# Point mutants of a minibinder against ribosome hibernation promoting factor

The target was ribosome hibernation promoting factor from Bacteria candidate phyla.

Target sequence: MDVIISTRGLTISKTYKDALTQKIHKLTRLLPTLIEAKIVLSKEKHRRTAALTLVGKRRNLRSEETAEDLAVAVDQAIAALTRQVRETKDRVRNHSKGRRTAPEAAAPAAAAAPAPGSDGDLVVRQVSAKPMSVEEAVEQFQLRRDPFLVFTNAGTDSVNVLYRRKGGGLGLIEPVP

Starting binder sequence: SAEARRQRALRAIRERLLDIIDWSEDNGLINARQARENERRAEETLRAWYVILGRTYRIRFIDLEPQ

Modelled complex:
Amino acid sequence: MDVIISTRGLTISKTYKDALTQKIHKLTRLLPTLIEAKIVLSKEKHRRTAALTLVGKRRNLRSEETAEDLAVAVDQAIAALTRQVRETKDRVRNHSKGRRTAPEAAAPAAAAAPAPGSDGDLVVRQVSAKPMSVEEAVEQFQLRRDPFLVFTNAGTDSVNVLYRRKGGGLGLIEPVP
Amino acid sequence: SAEARRQRALRAIRERLLDIIDWSEDNGLINARQARENERRAEETLRAWYVILGRTYRIRFIDLEPQ
Repeated sequence: MDVIISTRGLTISKTYKDALTQKIHKLTRLLPTLIEAKIVLSKEKHRRTAALTLVGKRRNLRSEETAEDLAVAVDQAIAALTRQVRETKDRVRNHSKGRRTAPEAAAPAAAAAPAPGSDGDLVVRQVSAKPMSVEEAVEQFQLRRDPFLVFTNAGTDSVNVLYRRKGGGLGLIEPVP
Repeated sequence: SAEARRQRALRAIRERLLDIIDWSEDNGLINARQARENERRAEETLRAWYVILGRTYRIRFIDLEPQ
């Protein structure tokens, strides 16, 4: 697998570049059909962004994370890709036709800017930002590497928690009246 | 009593979140700094749930798998 690292507005040491390349190569253990990995590291004021794209035969996987520390942004982006890779490998089609909710995607909140400030506030900020459906929350959660995601469920107007199950798949915690 | 149910629910949520944080760290999904940060986030989450559970709500754990 070829690894391409680009920088914008910052420099990285050869030692760090080599370490990052090795971290990316470990992903081939999980998904050996990967052809290329493209990493873009950028700096803007106090923010460092790591955008990773894994090119595979059937699909591409992408993550983008922003933090004040480049290493944190990179680690977050890699973990998000690792989750996506594991989700892809663990996908089992079971058409028992359980619950099906057609999401009515009104105006998407795709313009959520990277949040400055402390890392501890990210989950709380999502709870207070805007409600989302469980399906939207799953999409957001799969782009992140957090162990759980707290959100306000747009259908019930209550706080829900998504989390990763140890055996694979996702779990949801919700209040029941 | 309603308070006893609330404390039981909060304990169940706390245990689940801490367990998955530990698992995520052990499996390389997060590093030690991130694990400590997510432990703090879990406490903040419990505060939000305390307000909700004060309305005598119960909680449900749902497995989200394709059926």

All structures and binding outcomes described here came from computation, and none was measured experimentally.

## 1. Tryptophan in place of Leu17

The first mutant carried tryptophan in place of Leu17, in the binder's first helix, and ranked lower than the starting design, which remained the incumbent. Leucine had rested against target Phe148, whereas the mutant could not be placed reliably on the target. The indole was probably too bulky for this hydrophobic site, although there were no dependable new contacts to confirm this.

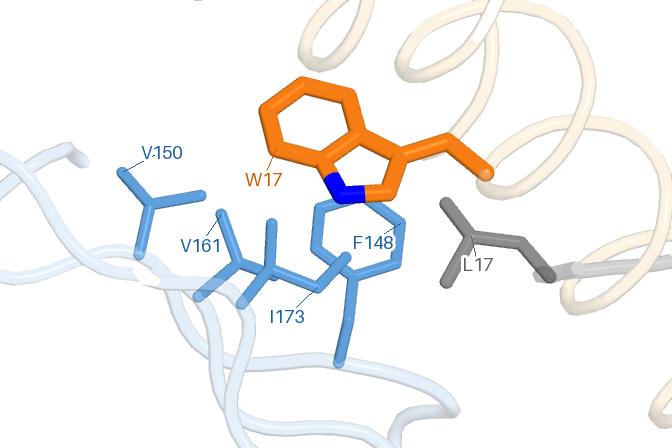
Tryptophan (orange) in place of binder Leu17 (gray), with target Phe148, Val150, Val161 and Ile173 in blue. These views use one predicted model apiece and draw its polar contacts as dashes; the discussion ignores those that don't recur across predictions.

## 2. Glutamine in place of Glu25

With glutamine in place of Glu25, also in the first helix, predicted binding was improved. Glutamate had made no lasting contact, but glutamine formed a hydrogen bond to the backbone of target Glu68. The binder shifted: its Trp49 left target Glu174 and hydrogen-bonded to the backbone of target Val159, while its Ile59 met target Pro175. A neutral hydrogen-bond donor plausibly suited the acidic target loop at Glu68 and Asp69 better than another negative charge. This mutant became the incumbent.

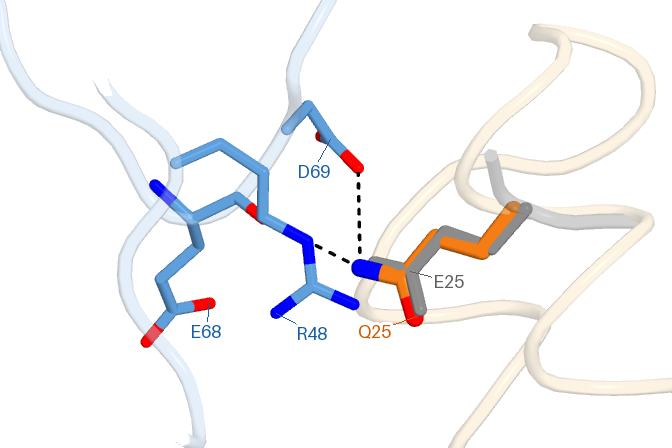
Glutamine in place of binder Glu25, with the old binder overlaid on the new pose beside target Arg48, Glu68 and Asp69.

## 3. Glutamate in place of Arg41

Glutamate in place of Arg41, in the binder's second helix, left predicted binding essentially unchanged and was not retained. Arginine had contacted target Val123 and Phe148 and hydrogen-bonded to the latter's backbone; glutamate kept only the packing against Phe148. Elsewhere, binder Trp23 reached target Thr11 and binder Asn27 hydrogen-bonded to target Ser13, which may have offset any loss.

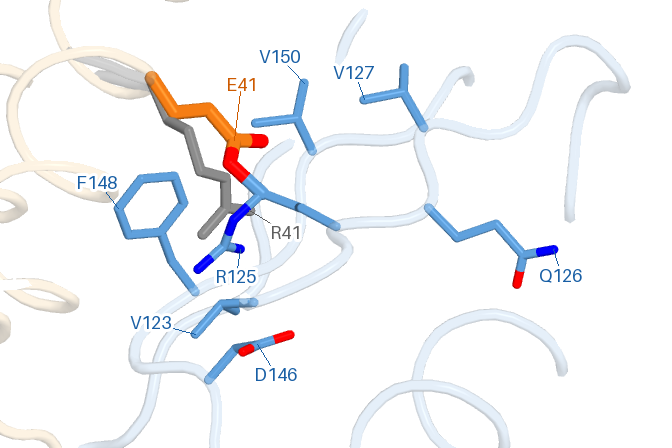
Glutamate in place of binder Arg41, with target Val123, Asp146 and Phe148.

## 4. Glutamine in place of Arg41

Glutamine in place of Arg41 was predicted to be tolerated, and the incumbent stood. Again the side chain lay against target Phe148 without the backbone hydrogen bond or the contact with target Val123. Since nothing was gained elsewhere this time, those two interactions of arginine appeared to contribute little.

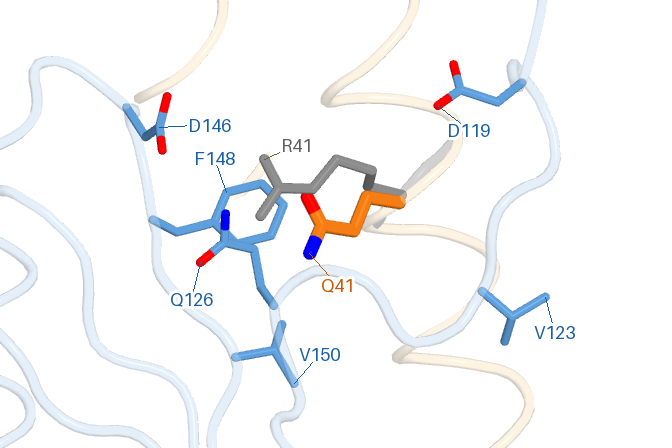
Glutamine in place of binder Arg41, with target Val123, Phe148 and Val150.

## 5. Tryptophan in place of Gln34

The calculation disfavored tryptophan in place of Gln34, in the second helix, and the mutation was dropped. Glutamine had no stable partner, and tryptophan only grazed target Pro116, Gly117 and Ser118. Binder Asn27 gained a hydrogen bond to target Ser13, while binder Ile59 parted from target Pro175. The large ring apparently found no pocket, but these small changes did not clearly explain the decline.

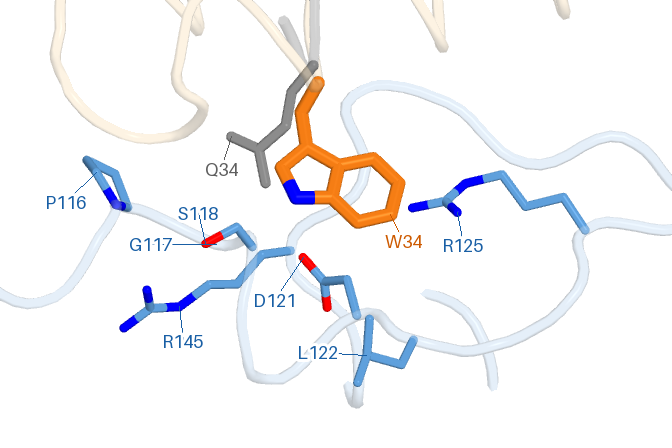
Tryptophan in place of binder Gln34, with target Pro116, Gly117 and Ser118.

## 6. Methionine in place of Arg41

The mutant with methionine in place of Arg41 ranked about level with the incumbent and was set aside. Methionine preserved the packing against target Phe148, lost the hydrogen bond and exchanged target Val123 for Arg125. Binder Ile20, Asn27 and Gly28 gained contacts with target Pro147, Ser13 and Arg145, respectively, while binder Thr45 lost target Val150. All the residues examined at position 41 had methylene groups to lay against the aromatic ring, which seemed sufficient regardless of charge.

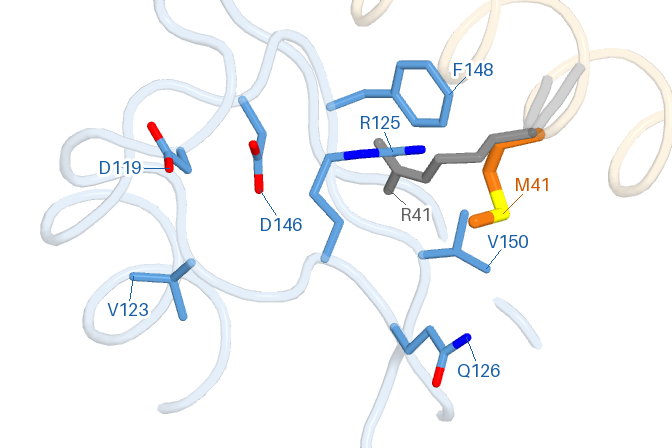
Methionine in place of binder Arg41, with target Val123, Arg125 and Phe148.

## 7. Leucine in place of Arg16

Leucine in place of Arg16, in the first helix, made no appreciable difference to predicted binding and was not kept. Arginine had both lain against target Tyr163 and hydrogen-bonded to it. Leucine supplied only the nonpolar contact, suggesting that the bond was dispensable. Binder Ile20 also moved from target Arg164 to Pro147, and binder Asn27 gained a hydrogen bond to target Ser13.

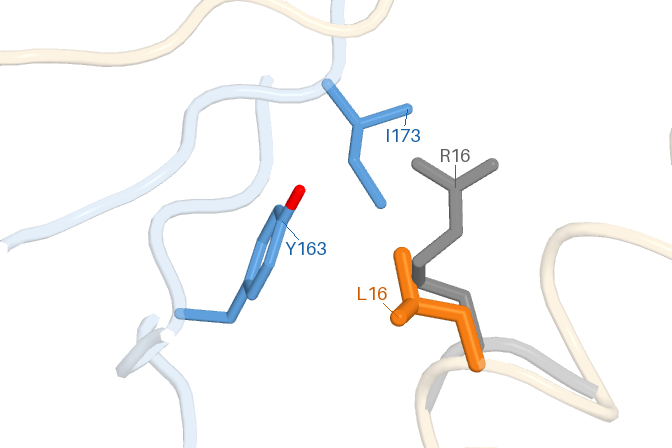
Leucine in place of binder Arg16, with target Tyr163 and Ile173.

## 8. Alanine in place of Phe61

Alanine in place of Phe61, in the binder's strand, was predicted to be damaging, so phenylalanine stayed. The ring had covered target Ile173, and without it no trustworthy arrangement of the complex emerged. A methyl group presumably left too much of this hydrophobic site unfilled.

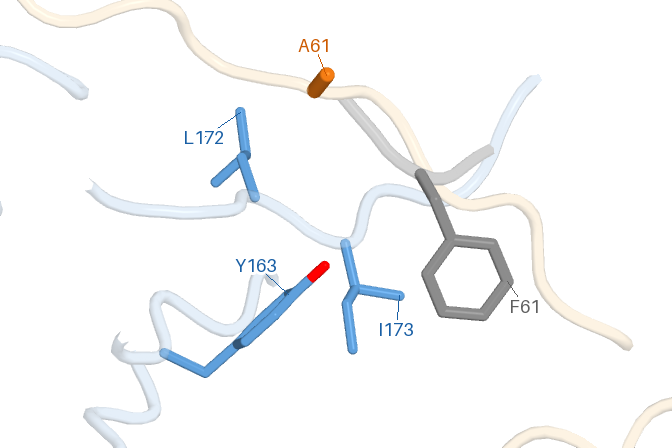
Alanine in place of binder Phe61, overlaid on the earlier design's pose with target Tyr163, Leu172 and Ile173.

## 9. Glutamate in place of Arg60

Glutamate in place of Arg60, in the same strand, was predicted to be tolerated but did not displace the incumbent. The charge reversal removed a salt bridge and side-chain packing with target Glu174. The backbone hydrogen bond to that residue survived, as did contact with target Val176, against which binder Arg58 now also rested. Strand pairing therefore seemed more important here than complementary charge.

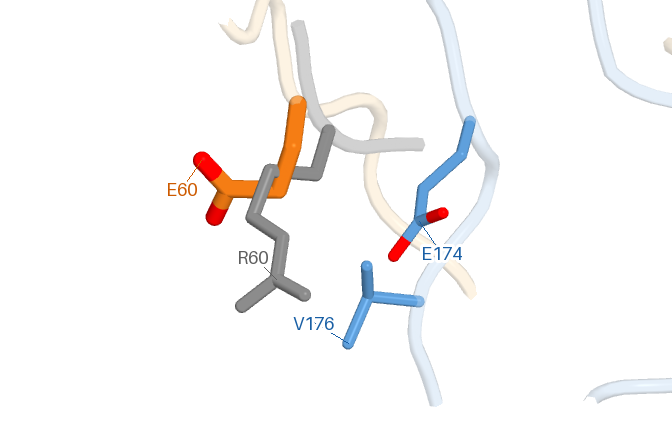
Glutamate in place of binder Arg60, with target Glu174 and Val176.

## 10. Serine in place of Glu44

Predicted binding was unchanged by serine in place of Glu44, in the second helix, and the incumbent remained. Glutamate had lacked a consistent partner, and serine merely brushed target Val123. The position was probably too peripheral for the loss of length and charge to matter.

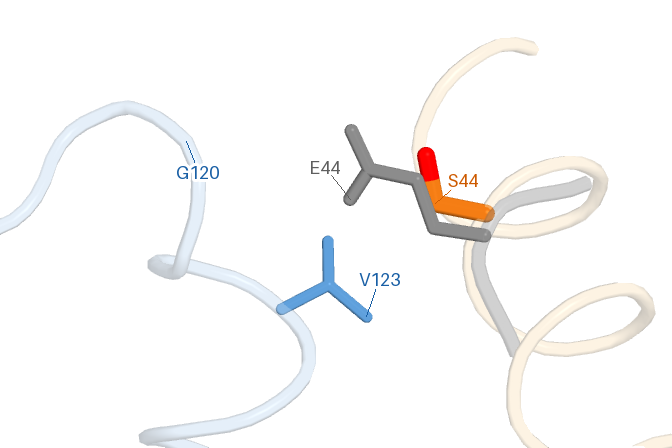
Serine in place of binder Glu44, with target Gly120 and Val123.

## 11. Leucine in place of Phe61

The mutant bearing leucine in place of Phe61 was predicted to bind more weakly and was discarded. Whereas phenylalanine had sat against target Ile173, this mutant, like the alanine one, had no well-defined position on the target. Hydrophobicity alone thus appeared insufficient, and the size or flat shape of the ring was the likely requirement.

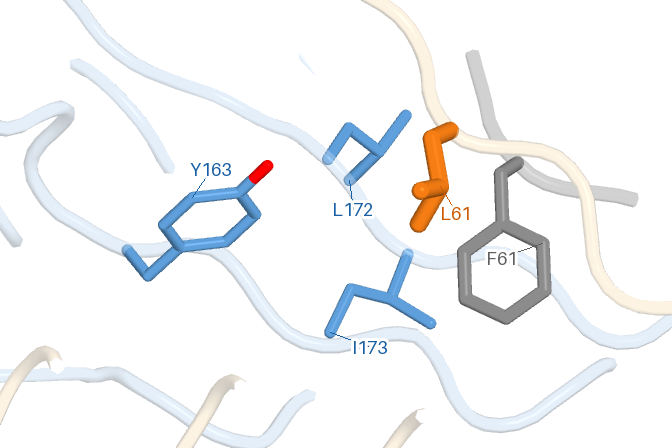
Leucine in place of binder Phe61, with target Tyr163, Leu172 and Ile173.

## 12. Phenylalanine in place of Arg60

Phenylalanine in place of Arg60 reduced predicted binding and was not adopted. It kept the backbone hydrogen bond to target Glu174 and the contact with target Val176, but lost the salt bridge and packing with Glu174. Binder Ile20 moved from target Arg164 to Pro147. Each of these changes had been tolerated in an earlier mutant, so the contacts did not account for the result. The site may simply have suited a flexible polar side chain better than a rigid ring.

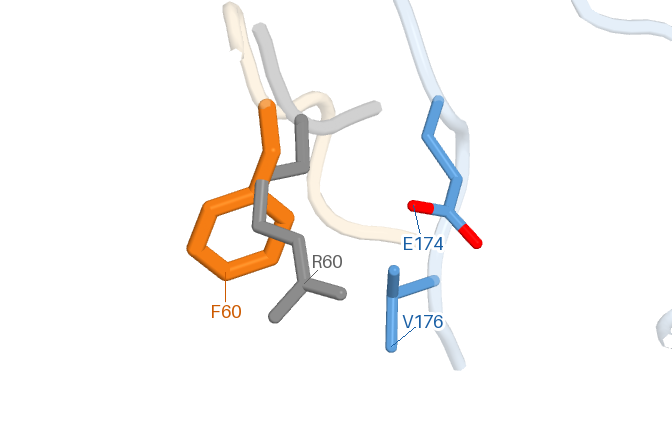
Phenylalanine in place of binder Arg60, with target Glu174 and Val176.

## 13. Proline in place of Ile59

With proline in place of Ile59, in the binder's strand, the mutant ranked far higher and became the incumbent, retaining Gln25. Isoleucine had leaned on target Pro175, whereas proline only skimmed target Ile173 and Glu174. Binder Trp49 gave up its packing and hydrogen bond with target Val159 and regained target Glu174, while binder Ile20 and Trp23 reached target Pro147 and Ser13, respectively.

Proline's own contacts were too slight to explain so large a gain. It lay between binder Arg58 and Arg60, both paired with the target backbone, and its ring may have restrained the strand in a shape suited to that pairing.

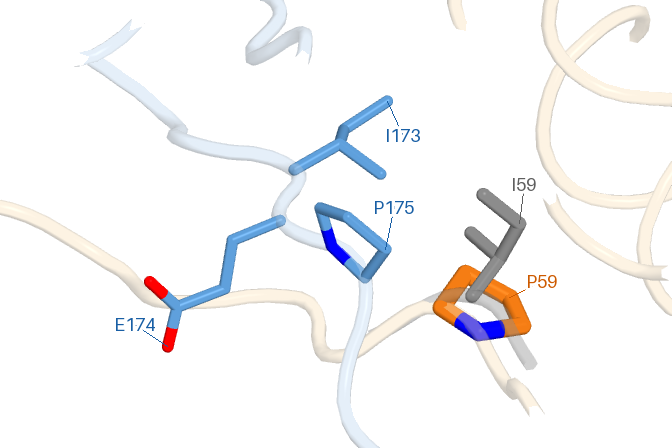
Proline in place of binder Ile59, with target Ile173, Glu174 and Pro175.

## 14. Alanine in place of Ile20

Alanine in place of Ile20, in the first helix, was predicted to be highly advantageous and joined Gln25 and Pro59 in a new incumbent. Isoleucine had contacted target Pro147, Arg164 and Arg165, and alanine lost only Arg165. Binder Trp23 and Leu29 now both reached target Arg164, with Leu29 also meeting target Arg145. The smaller, helix-favoring residue probably allowed its neighbors to settle closer to the target.

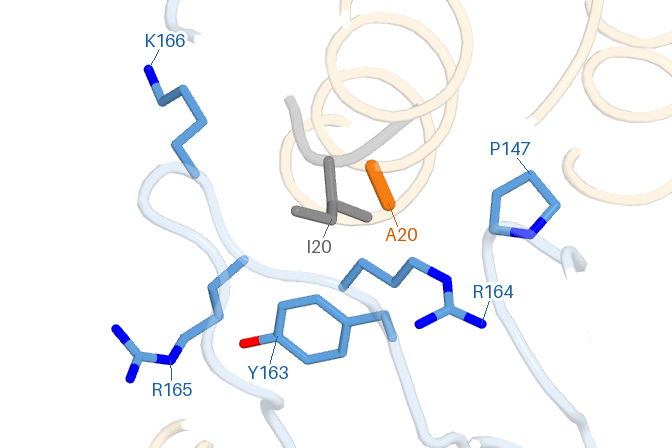
Alanine in place of binder Ile20, with target Pro147, Arg164 and Arg165.

## 15. Glutamate in place of Gln34

The calculation neither favored nor disfavored glutamate in place of Gln34, and glutamine was kept. Neither side chain engaged the target steadily from this second-helix site, which was consistent with the added charge having little effect. The salt bridge between binder Asp19 and target Lys166 disappeared without evident cost.

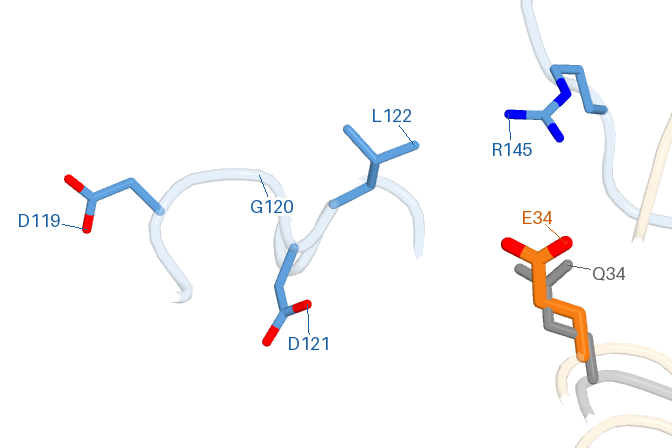
Glutamate in place of binder Gln34, with target Asp119, Asp121 and Arg145.

## 16. Glutamate in place of Ile62

Glutamate in place of Ile62, in the strand, left predicted binding about the same and was not carried forward. Isoleucine's packing against target Leu172 and Glu174 was lost, and the new carboxylate lay near the like charge of Glu174. The backbone hydrogen bond to Leu172 persisted, suggesting that this position contributed mainly through its main chain.

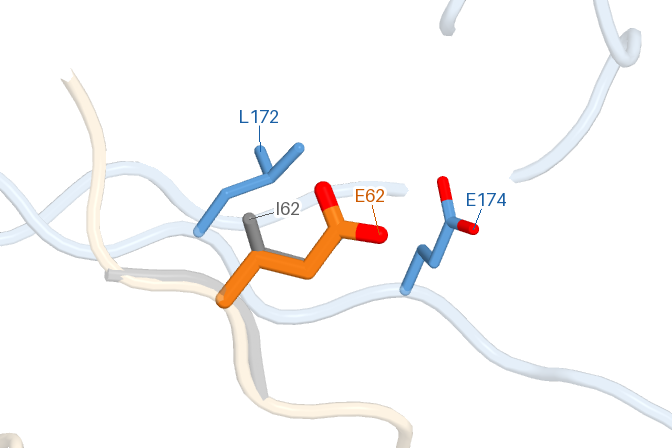
Glutamate in place of binder Ile62, with target Leu172 and Glu174.

## 17. Valine in place of Thr45

The mutant with valine in place of Thr45, in the second helix, ranked alongside the incumbent without replacing it. Both side chains contacted target Val150, so their shared branched shape seemed to matter more than the hydroxyl group. Binder Asp19 again lost its salt bridge to target Lys166.

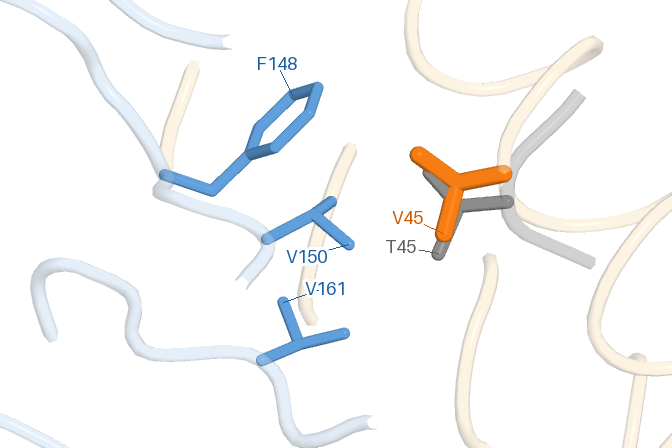
Valine in place of binder Thr45, with target Phe148, Val150 and Val161.

## 18. Tryptophan in place of Gln34, with Ala20 and Pro59

Tryptophan in place of Gln34, now in a binder containing Ala20 and Pro59, was predicted to be tolerated, and the incumbent stood. Where glutamine had no regular contact, the ring made glancing ones with target Ala115 and Arg145. The same mutation had ranked lower in mutant 5, so its effect apparently depended on the rest of the binder.

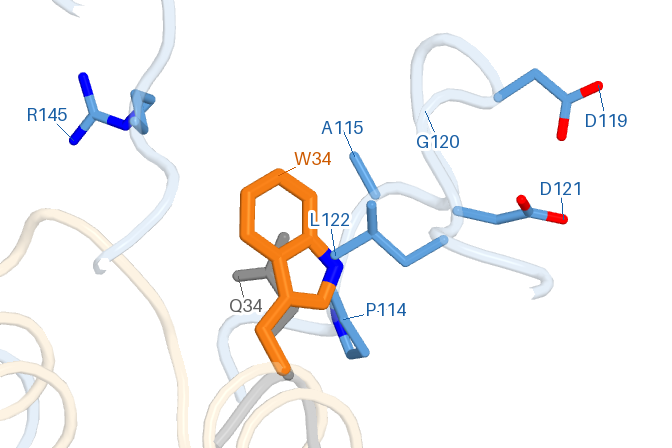
Tryptophan in place of binder Gln34, with target Pro114, Ala115 and Arg145.

## The best design and the target's preferences

The best design was mutant 14, which combined alanine in place of Ile20, glutamine in place of Glu25 and proline in place of Ile59. It ranked far above the starting design, and its interface was predicted with confidence.

Final binder sequence: SAEARRQRALRAIRERLLDAIDWSQDNGLINARQARENERRAEETLRAWYVILGRTYRPRFIDLEPQ

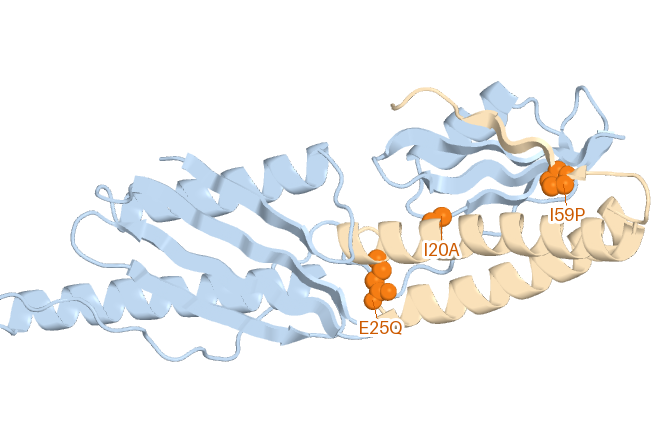
The final complex, with the target in pale blue, the binder in pale orange and the side chains of binder Ala20, Gln25 and Pro59 as orange spheres.

The predictions favored a binder that paired its backbone with the target's: binder Arg58, Arg60, Ile62 and Leu64 hydrogen-bonded to target Val176, Glu174, Leu172 and Leu170, respectively. Proline was strongly preferred to isoleucine at binder position 59, while positions 60 and 62 both accepted glutamate.

Beside this strand, the modelled interface was largely hydrophobic. Binder Ile13, Trp49 and Phe61 gathered around target Ile173, and binder Leu17, Ile21 and Ala42 around target Phe148. Binder positions 16, 41 and 45 tolerated replacements that preserved packing against target Tyr163, Phe148 and Val150, respectively. In the binder's first helix, the calculation favored a small residue at position 20, facing target Pro147 and Arg164, and a neutral amide at position 25, facing target Glu68 and Asp69.

The binder features that the predictions argued against were tryptophan at position 17, a negative charge at 25, phenylalanine at 60 and loss of the aromatic ring at 61. Tryptophan at the peripheral position 34 was at best neutral.